The starting design is a 115-residue nanobody that sits against a DUF4864 domain-containing protein from Cyanobacteriota, using all three CDR loops and part of its framework. Every structure here is modelled, so each effect on binding is a prediction rather than a measurement.

Target sequence: MQITETDRASIRIAIERQLQAFRNDDAVGAFVFASPGIQQTFQNPENFMQMVKNYYQPVYRPRSVIFDDLAVVNGSLAQPVLLLGPDEIPVRALYLMEKQLDGTWRIHGCHLVPIENAFESE

Starting nanobody: QLQLVESGGGLVQAGGSMRLSCAASRNIETYQIGWHRQAPGKQRELVAKIWGGRTYYADSVKGRFTISRDNTKNTVYLQMNSLKVEDTAVYYCAAPHLELFRIYWGQGTQVTVSS

The predicted pose of the binder on its target:
Amino acid sequence: MQITETDRASIRIAIERQLQAFRNDDAVGAFVFASPGIQQTFQNPENFMQMVKNYYQPVYRPRSVIFDDLAVVNGSLAQPVLLLGPDEIPVRALYLMEKQLDGTWRIHGCHLVPIENAFESE
Amino acid sequence: QLQLVESGGGLVQAGGSMRLSCAASRNIETYQIGWHRQAPGKQRELVAKIWGGRTYYADSVKGRFTISRDNTKNTVYLQMNSLKVEDTAVYYCAAPHLELFRIYWGQGTQVTVSS
Repeated sequence: MQITETDRASIRIAIERQLQAFRNDDAVGAFVFASPGIQQTFQNPENFMQMVKNYYQPVYRPRSVIFDDLAVVNGSLAQPVLLLGPDEIPVRALYLMEKQLDGTWRIHGCHLVPIENAFESE
Repeated sequence: QLQLVESGGGLVQAGGSMRLSCAASRNIETYQIGWHRQAPGKQRELVAKIWGGRTYYADSVKGRFTISRDNTKNTVYLQMNSLKVEDTAVYYCAAPHLELFRIYWGQGTQVTVSS
């Protein structure tokens, strides 16, 4: 898979704008950066937003956002992002990216992995 | 693919207790597992969630409901004590897909609390 500098910048911008939409509680604005497949699955920006609130708190309200190098995972382009959530537990978000026919990028998935897996400290 | 099957619902008198089970088709140790409920005419709401050793409870159920997990049985439980008529709902077990913005849902189990 060949990735241009324009692609790298566009992928970063798509993720950053979706994170900003979550920060503003802008469900419609966040939903536009989801791929057509994700949009079809949730059908409704409010359903998508509620899923993020319920299960993706580090994405909904990150205290810190650090982009890592792009990677290919099972033939799909992934953008790893290190997130610090509201509870200050770091996670790695693997954003699965999908290029659209018009050359723009959308988020096709997001997999959260605890970095230390040391999460039951209390 | 993860499949979730709820059981344990039924009719109970107010003040009573009930335990719901969510049996998973595979090991769930790394999954976030949540219990949601949907009362008639209301939106589905998260009532409890477990991920590793951490738990979350909605304010309406704190101190009355307890979520727990038995990894050897691939099962998550919701212990519901001091039940109120307001707890009447269909209860769903749910987990986010590990690789996608997608939710696996169970079929739901009815809980009815009579006065």

Numbering runs sequentially along each chain, with no antibody scheme. The binder's Q32, H36, K49, P96 and I103 gather around Y55, on a target helix. In CDR3, F101 lies among largely hydrophobic residues from the target's helices and strands. In CDR2, W51 rests on target P114, and R54 forms a salt bridge with target D87.

## Round 1: position 34

Q: Binder G34, in CDR1, only grazes target Y55. Is G to R at position 34 an upgrade?

A: No, it is a predicted downgrade, so the starting design remains the template, our best design so far. No reliable pose emerges; arginine may be too large to fit beside Y55.

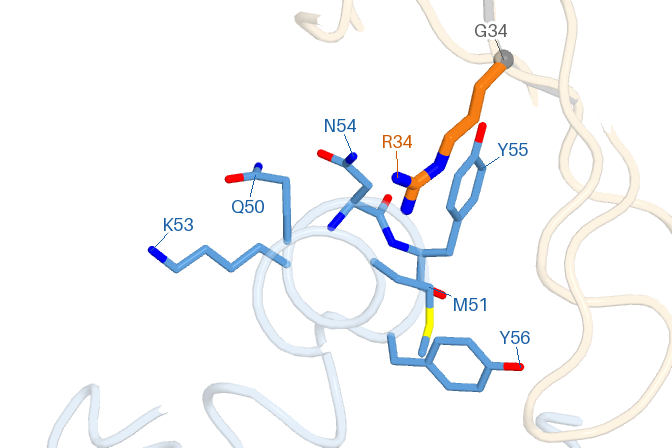
G to R at position 34, laid onto the earlier pose, with the old residue gray, the new one orange and target residues including N54 and Y55 blue. Dashes in these pictures mark polar contacts in a single prediction; the discussion ignores those that don't recur across predictions.

## Round 2: positions 54 and 98

Q: Binder R54 touches target D87 and I89, while binder L98 lies against target H111 and hydrogen-bonds to it through the backbone. Should R to N at position 54, with L to P at position 98, bind worse than the template?

A: Yes, it is predicted to bind worse, and the template stays. The variant has no dependable placement. Losing a charge or constraining the backbone could each hurt, but the pair does not separate them.

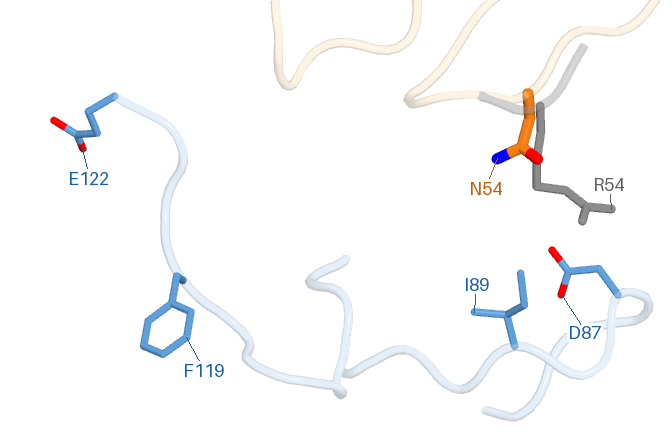
R to N at position 54, with target D87 and I89.

## Round 3: position 52

Q: Binder G52, in CDR2, makes no lasting target contact. Would R in place of G at position 52 strengthen the grip?

A: No, predicted binding stays roughly where it was, and glycine is kept. Arginine reaches target P114, apparently for little net gain.

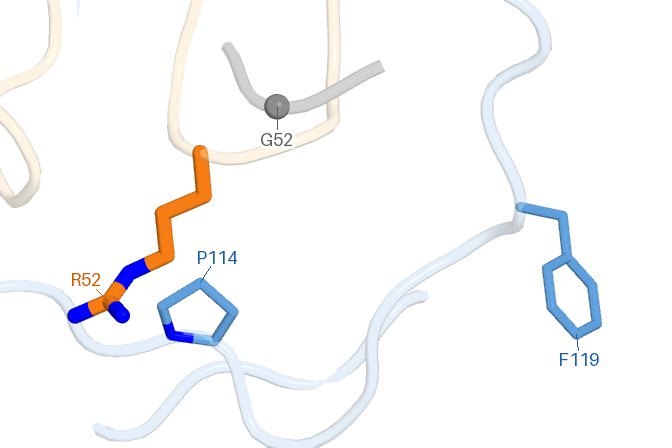
G to R at position 52, with target P114 and F119.

## Round 4: position 100

Q: Binder L100, in CDR3, leans on target H108, and its backbone hydrogen-bonds to target Y56. Is L to I at position 100 an upgrade?

A: Yes, a predicted upgrade, and it becomes the template. Isoleucine keeps the H108 contact without the Y56 bond, while binder F101 gains a backbone-to-backbone hydrogen bond with target H108. Isoleucine branches close to the main chain, which may favor an extended shape suited to pairing with the target's strand.

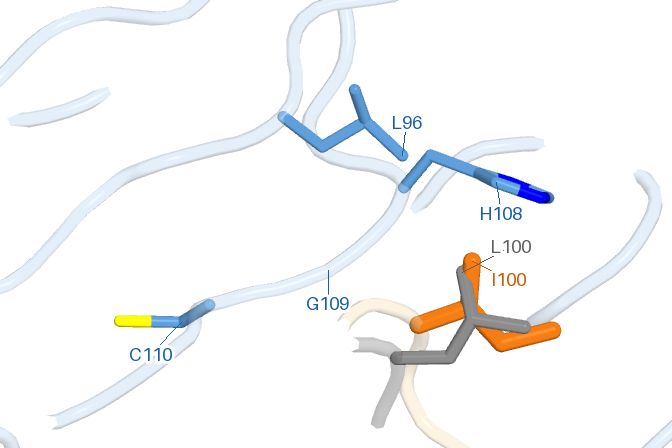
L to I at position 100, with target L96 and H108.

## Round 5: position 101

Q: Binder F101 nestles among target I38, F48, M51, Y56 and I107 through C110. Should F to W at position 101 bind worse than the template?

A: No, it is expected to bind better, and it carries forward. Tryptophan keeps nearly the same neighbors and the backbone bond to target H108, although binder L98 loses its bond to target H111. The larger ring probably fills this hydrophobic pocket more completely.

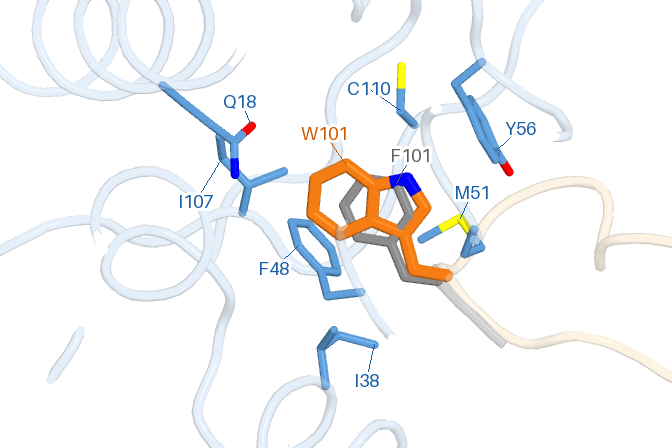
F to W at position 101, with target I38, F48, M51 and Y56.

## Round 6: position 96

Q: Binder P96, in CDR3, rests against target Y55. Would P to K at position 96 tighten the hold?

A: No, the predicted hold is far weaker, so proline stays. No convincing pose is found. A flexible, charged lysine plausibly sacrifices both the loop's shape and the close fit against the tyrosine.

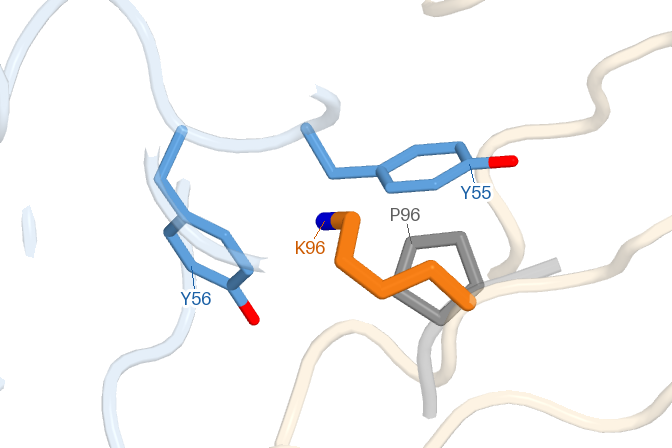
P to K at position 96, with target Y55 and Y56.

## Round 7: position 53

Q: Binder G53, in CDR2, has no regular partner on the target. Is G to S at position 53 an upgrade?

A: No, the prediction is more of a sidegrade, and the template stands. Serine finds no partner either, which probably explains why little changes.

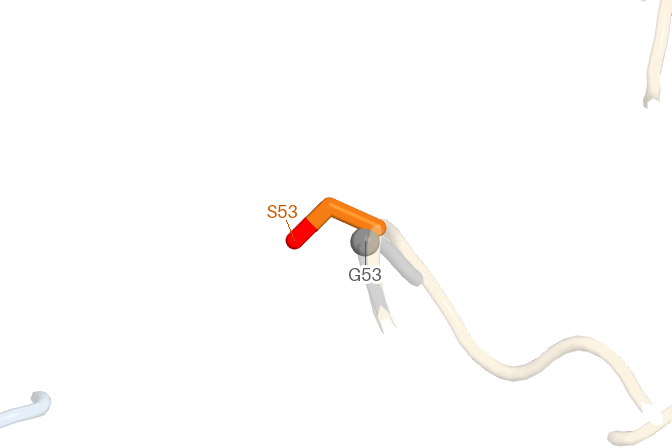
G to S at position 53, with no target residue close enough to draw.

## Round 8: position 53

Q: Binder G53 still sits clear of the target. Should G to E at position 53 bind worse?

A: No, it is expected to bind about as well, and glycine stays. Glutamate also makes no consistent contact, suggesting that this position faces solvent.

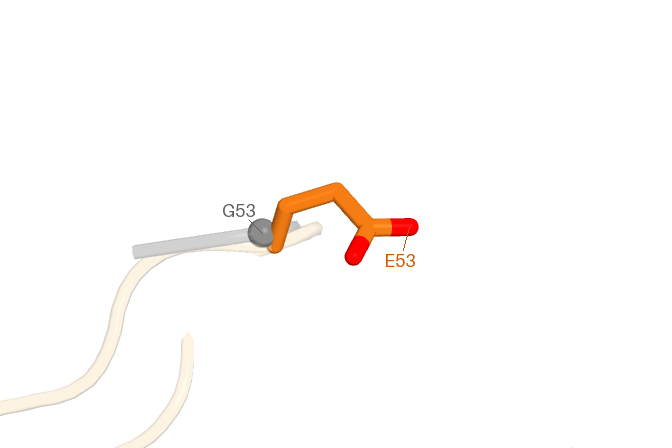
G to E at position 53, with no target residue in range.

## Round 9: position 54

Q: In the current template, binder R54 lies against target I89. Would R to V at position 54 strengthen the grip?

A: No, it greatly weakens the computed grip, so arginine remains. The variant cannot be placed reliably. Valine likely lacks the reach for I89, and it cannot form the salt bridge to target D87 seen in the starting design.

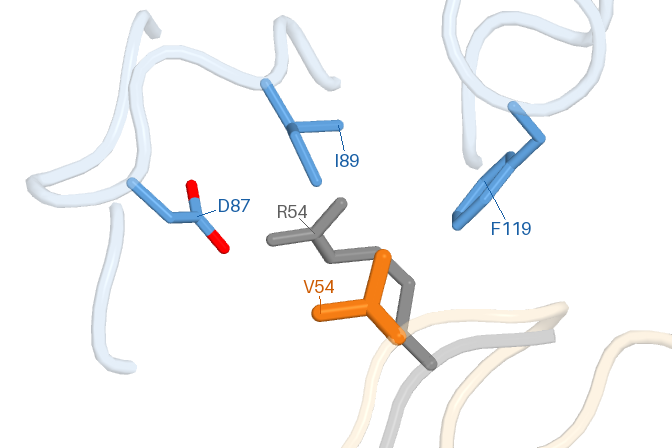
R to V at position 54, with target D87 and I89.

## Round 10: position 34

Q: Binder G34 just brushes target Y55. Is G to F at position 34 an upgrade?

A: No, it is a large predicted downgrade, and glycine is retained. No trustworthy pose appears. Since both a charged and an aromatic side chain do poorly here, lack of room is the likely cause.

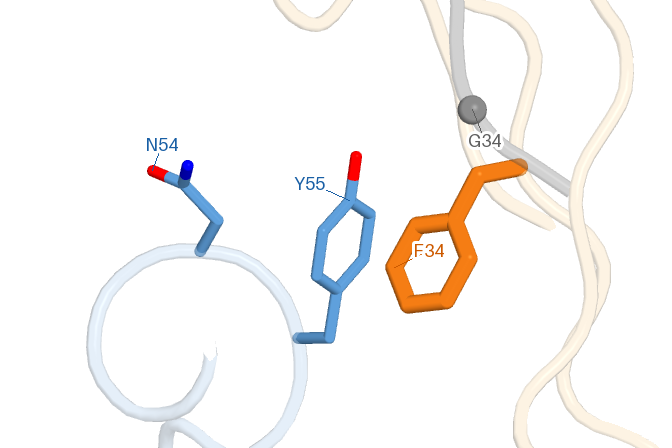
G to F at position 34, with target N54 and Y55.

## Round 11: position 103

Q: Binder I103, in CDR3, sits against target M51 and Y55. Should I to F at position 103 bind worse than the template?

A: Yes, far worse by prediction, so isoleucine stays. Phenylalanine keeps both neighbors, it and binder W101 reach target F42, and binder L98 regains its bond to target H111. These added contacts do not explain the loss.

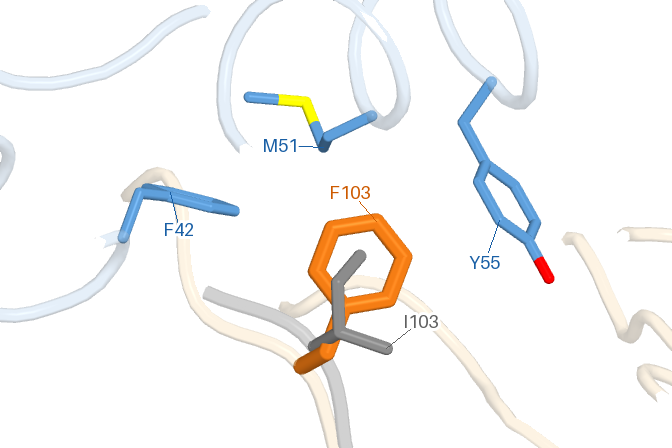
I to F at position 103, with target F42, M51 and Y55.

## Round 12: positions 30 and 52

Q: Neither binder T30, in CDR1, nor binder G52 keeps contact with the target. Would T to D at position 30, with G to Y at position 52, strengthen the grip?

A: Yes, predicted binding strengthens, and both mutations enter the template. Y52 meets target P114, D30 has no stable contact, and binder W101 adds target A34. An aromatic ring against proline is a plausible benefit, but neither mutation is tested alone, so neither can take the credit.

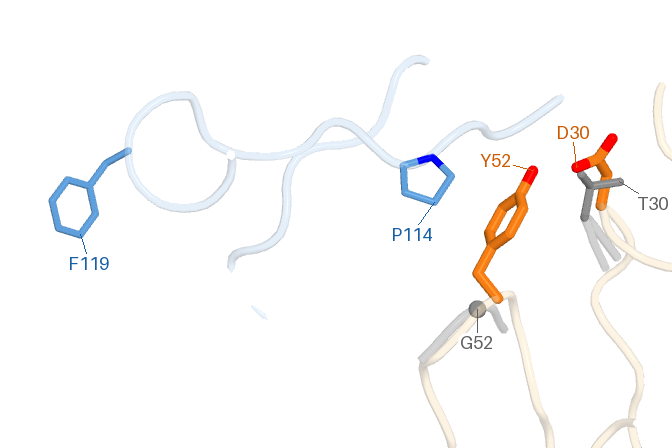
G to Y at position 52 and T to D at position 30, with target P114 and F119.

## Round 13: positions 100 and 102

Q: Binder I100 touches target H108, while binder R102 has no settled partner. Is I to L at position 100, with R to E at position 102, an upgrade?

A: No, a predicted downgrade, and neither is kept. L100 still touches H108, E102 skims target I38, and binder W101 loses target A34. Round 4 makes the return to leucine a suspect, though the charge reversal may also matter.

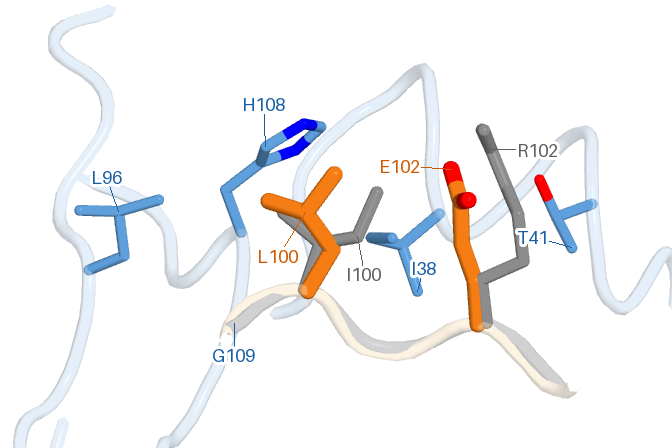
I to L at position 100 and R to E at position 102, with target I38 and H108.

## Round 14: position 51

Q: Binder W51 now spans target V91, L112, V113 and P114. Should W to Y at position 51 bind worse than the template?

A: Yes, it is expected to bind worse, so tryptophan stays. Tyrosine hydrogen-bonds to the L112 backbone but packs only against P114. Binder L98 picks up target H111, while binder W101 loses target A34. The new bond apparently cannot repay the lost hydrophobic coverage.

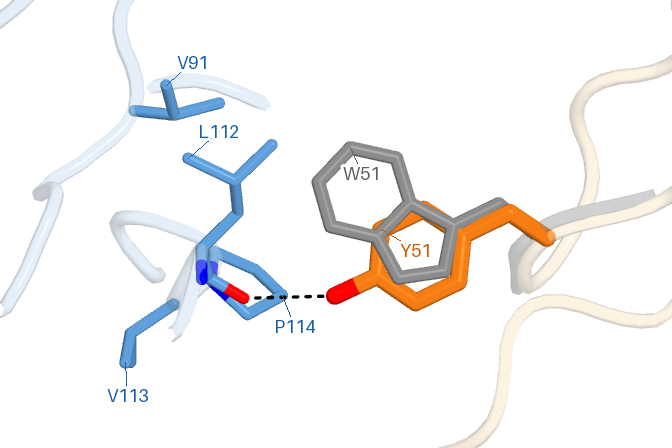
W to Y at position 51, with target V91, L112, V113 and P114.

## Round 15: position 51

Q: Binder W51 still covers that patch of target strands. Would W to M at position 51 tighten the hold?

A: No, the modelled hold is far weaker, and the template stands. Methionine touches only target P114, with the same shifts elsewhere as for tyrosine. This patch seems to favor a broad, rigid ring.

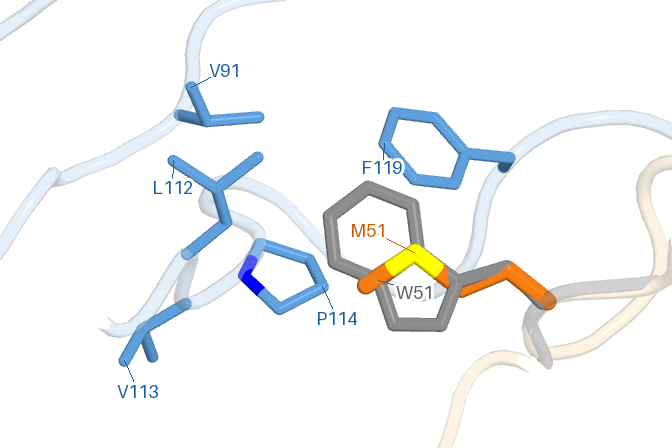
W to M at position 51, with target V91, L112, V113 and P114.

## Round 16: position 96

Q: Binder P96 lies against target Y55. Is P to M at position 96 an upgrade?

A: No, it is a steep predicted downgrade, and proline remains. Methionine contacts target M51, Y55 and Y56, and binder L98 and E99 find new partners. However, E99 loses its backbone bond with target C110, and binder I100 and W101 lose target H108 and A34, respectively. Together with the lysine result, this suggests that proline holds CDR3 in shape.

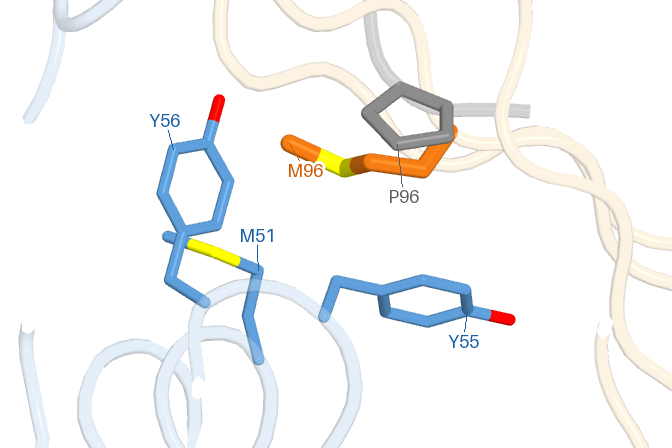
P to M at position 96, with target M51, Y55 and Y56.

## What this target favors

The best design is the template from round 12, predicted to bind far better than the start. It carries T to D at position 30, G to Y at position 52, L to I at position 100 and F to W at position 101.

Final nanobody: QLQLVESGGGLVQAGGSMRLSCAASRNIEDYQIGWHRQAPGKQRELVAKIWYGRTYYADSVKGRFTISRDNTKNTVYLQMNSLKVEDTAVYYCAAPHLEIWRIYWGQGTQVTVSS

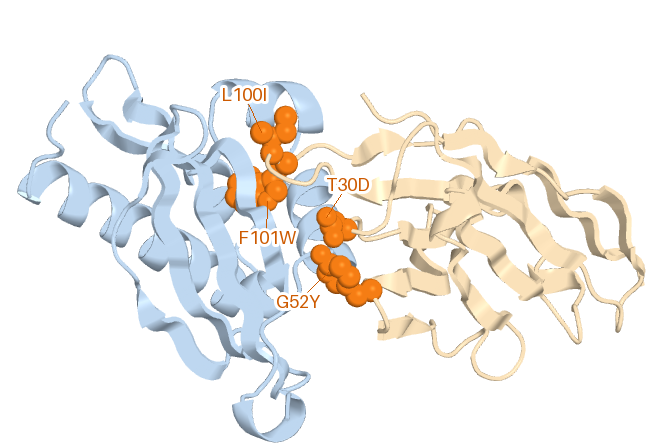
The final complex, with the target pale blue, the binder pale orange and side chains that differ from the start as orange spheres.

The predictions favor a CDR3 that sets a large aromatic, W101, into the target's hydrophobic pocket and pairs its backbone with target H108 and C110. Rigid P96 and branched I100 and I103 appear to support that arrangement. Binder Q32, H36 and K49 supply hydrogen bonds around target N54 and Y55, although no round varies them.

In CDR2, the predictions favor the broad ring of W51 over the target's strands and the long, positive R54 beside target D87 and I89. Binder Y52, against target P114, is favored in combination with D30, while position 53 tolerates serine or glutamate without gain.

The binder changes to avoid, by these predictions, are bulk at position 34, flexible replacements for P96, phenylalanine at 103, and smaller side chains at 51 or 54. Extra contacts alone are no assurance of better predicted binding.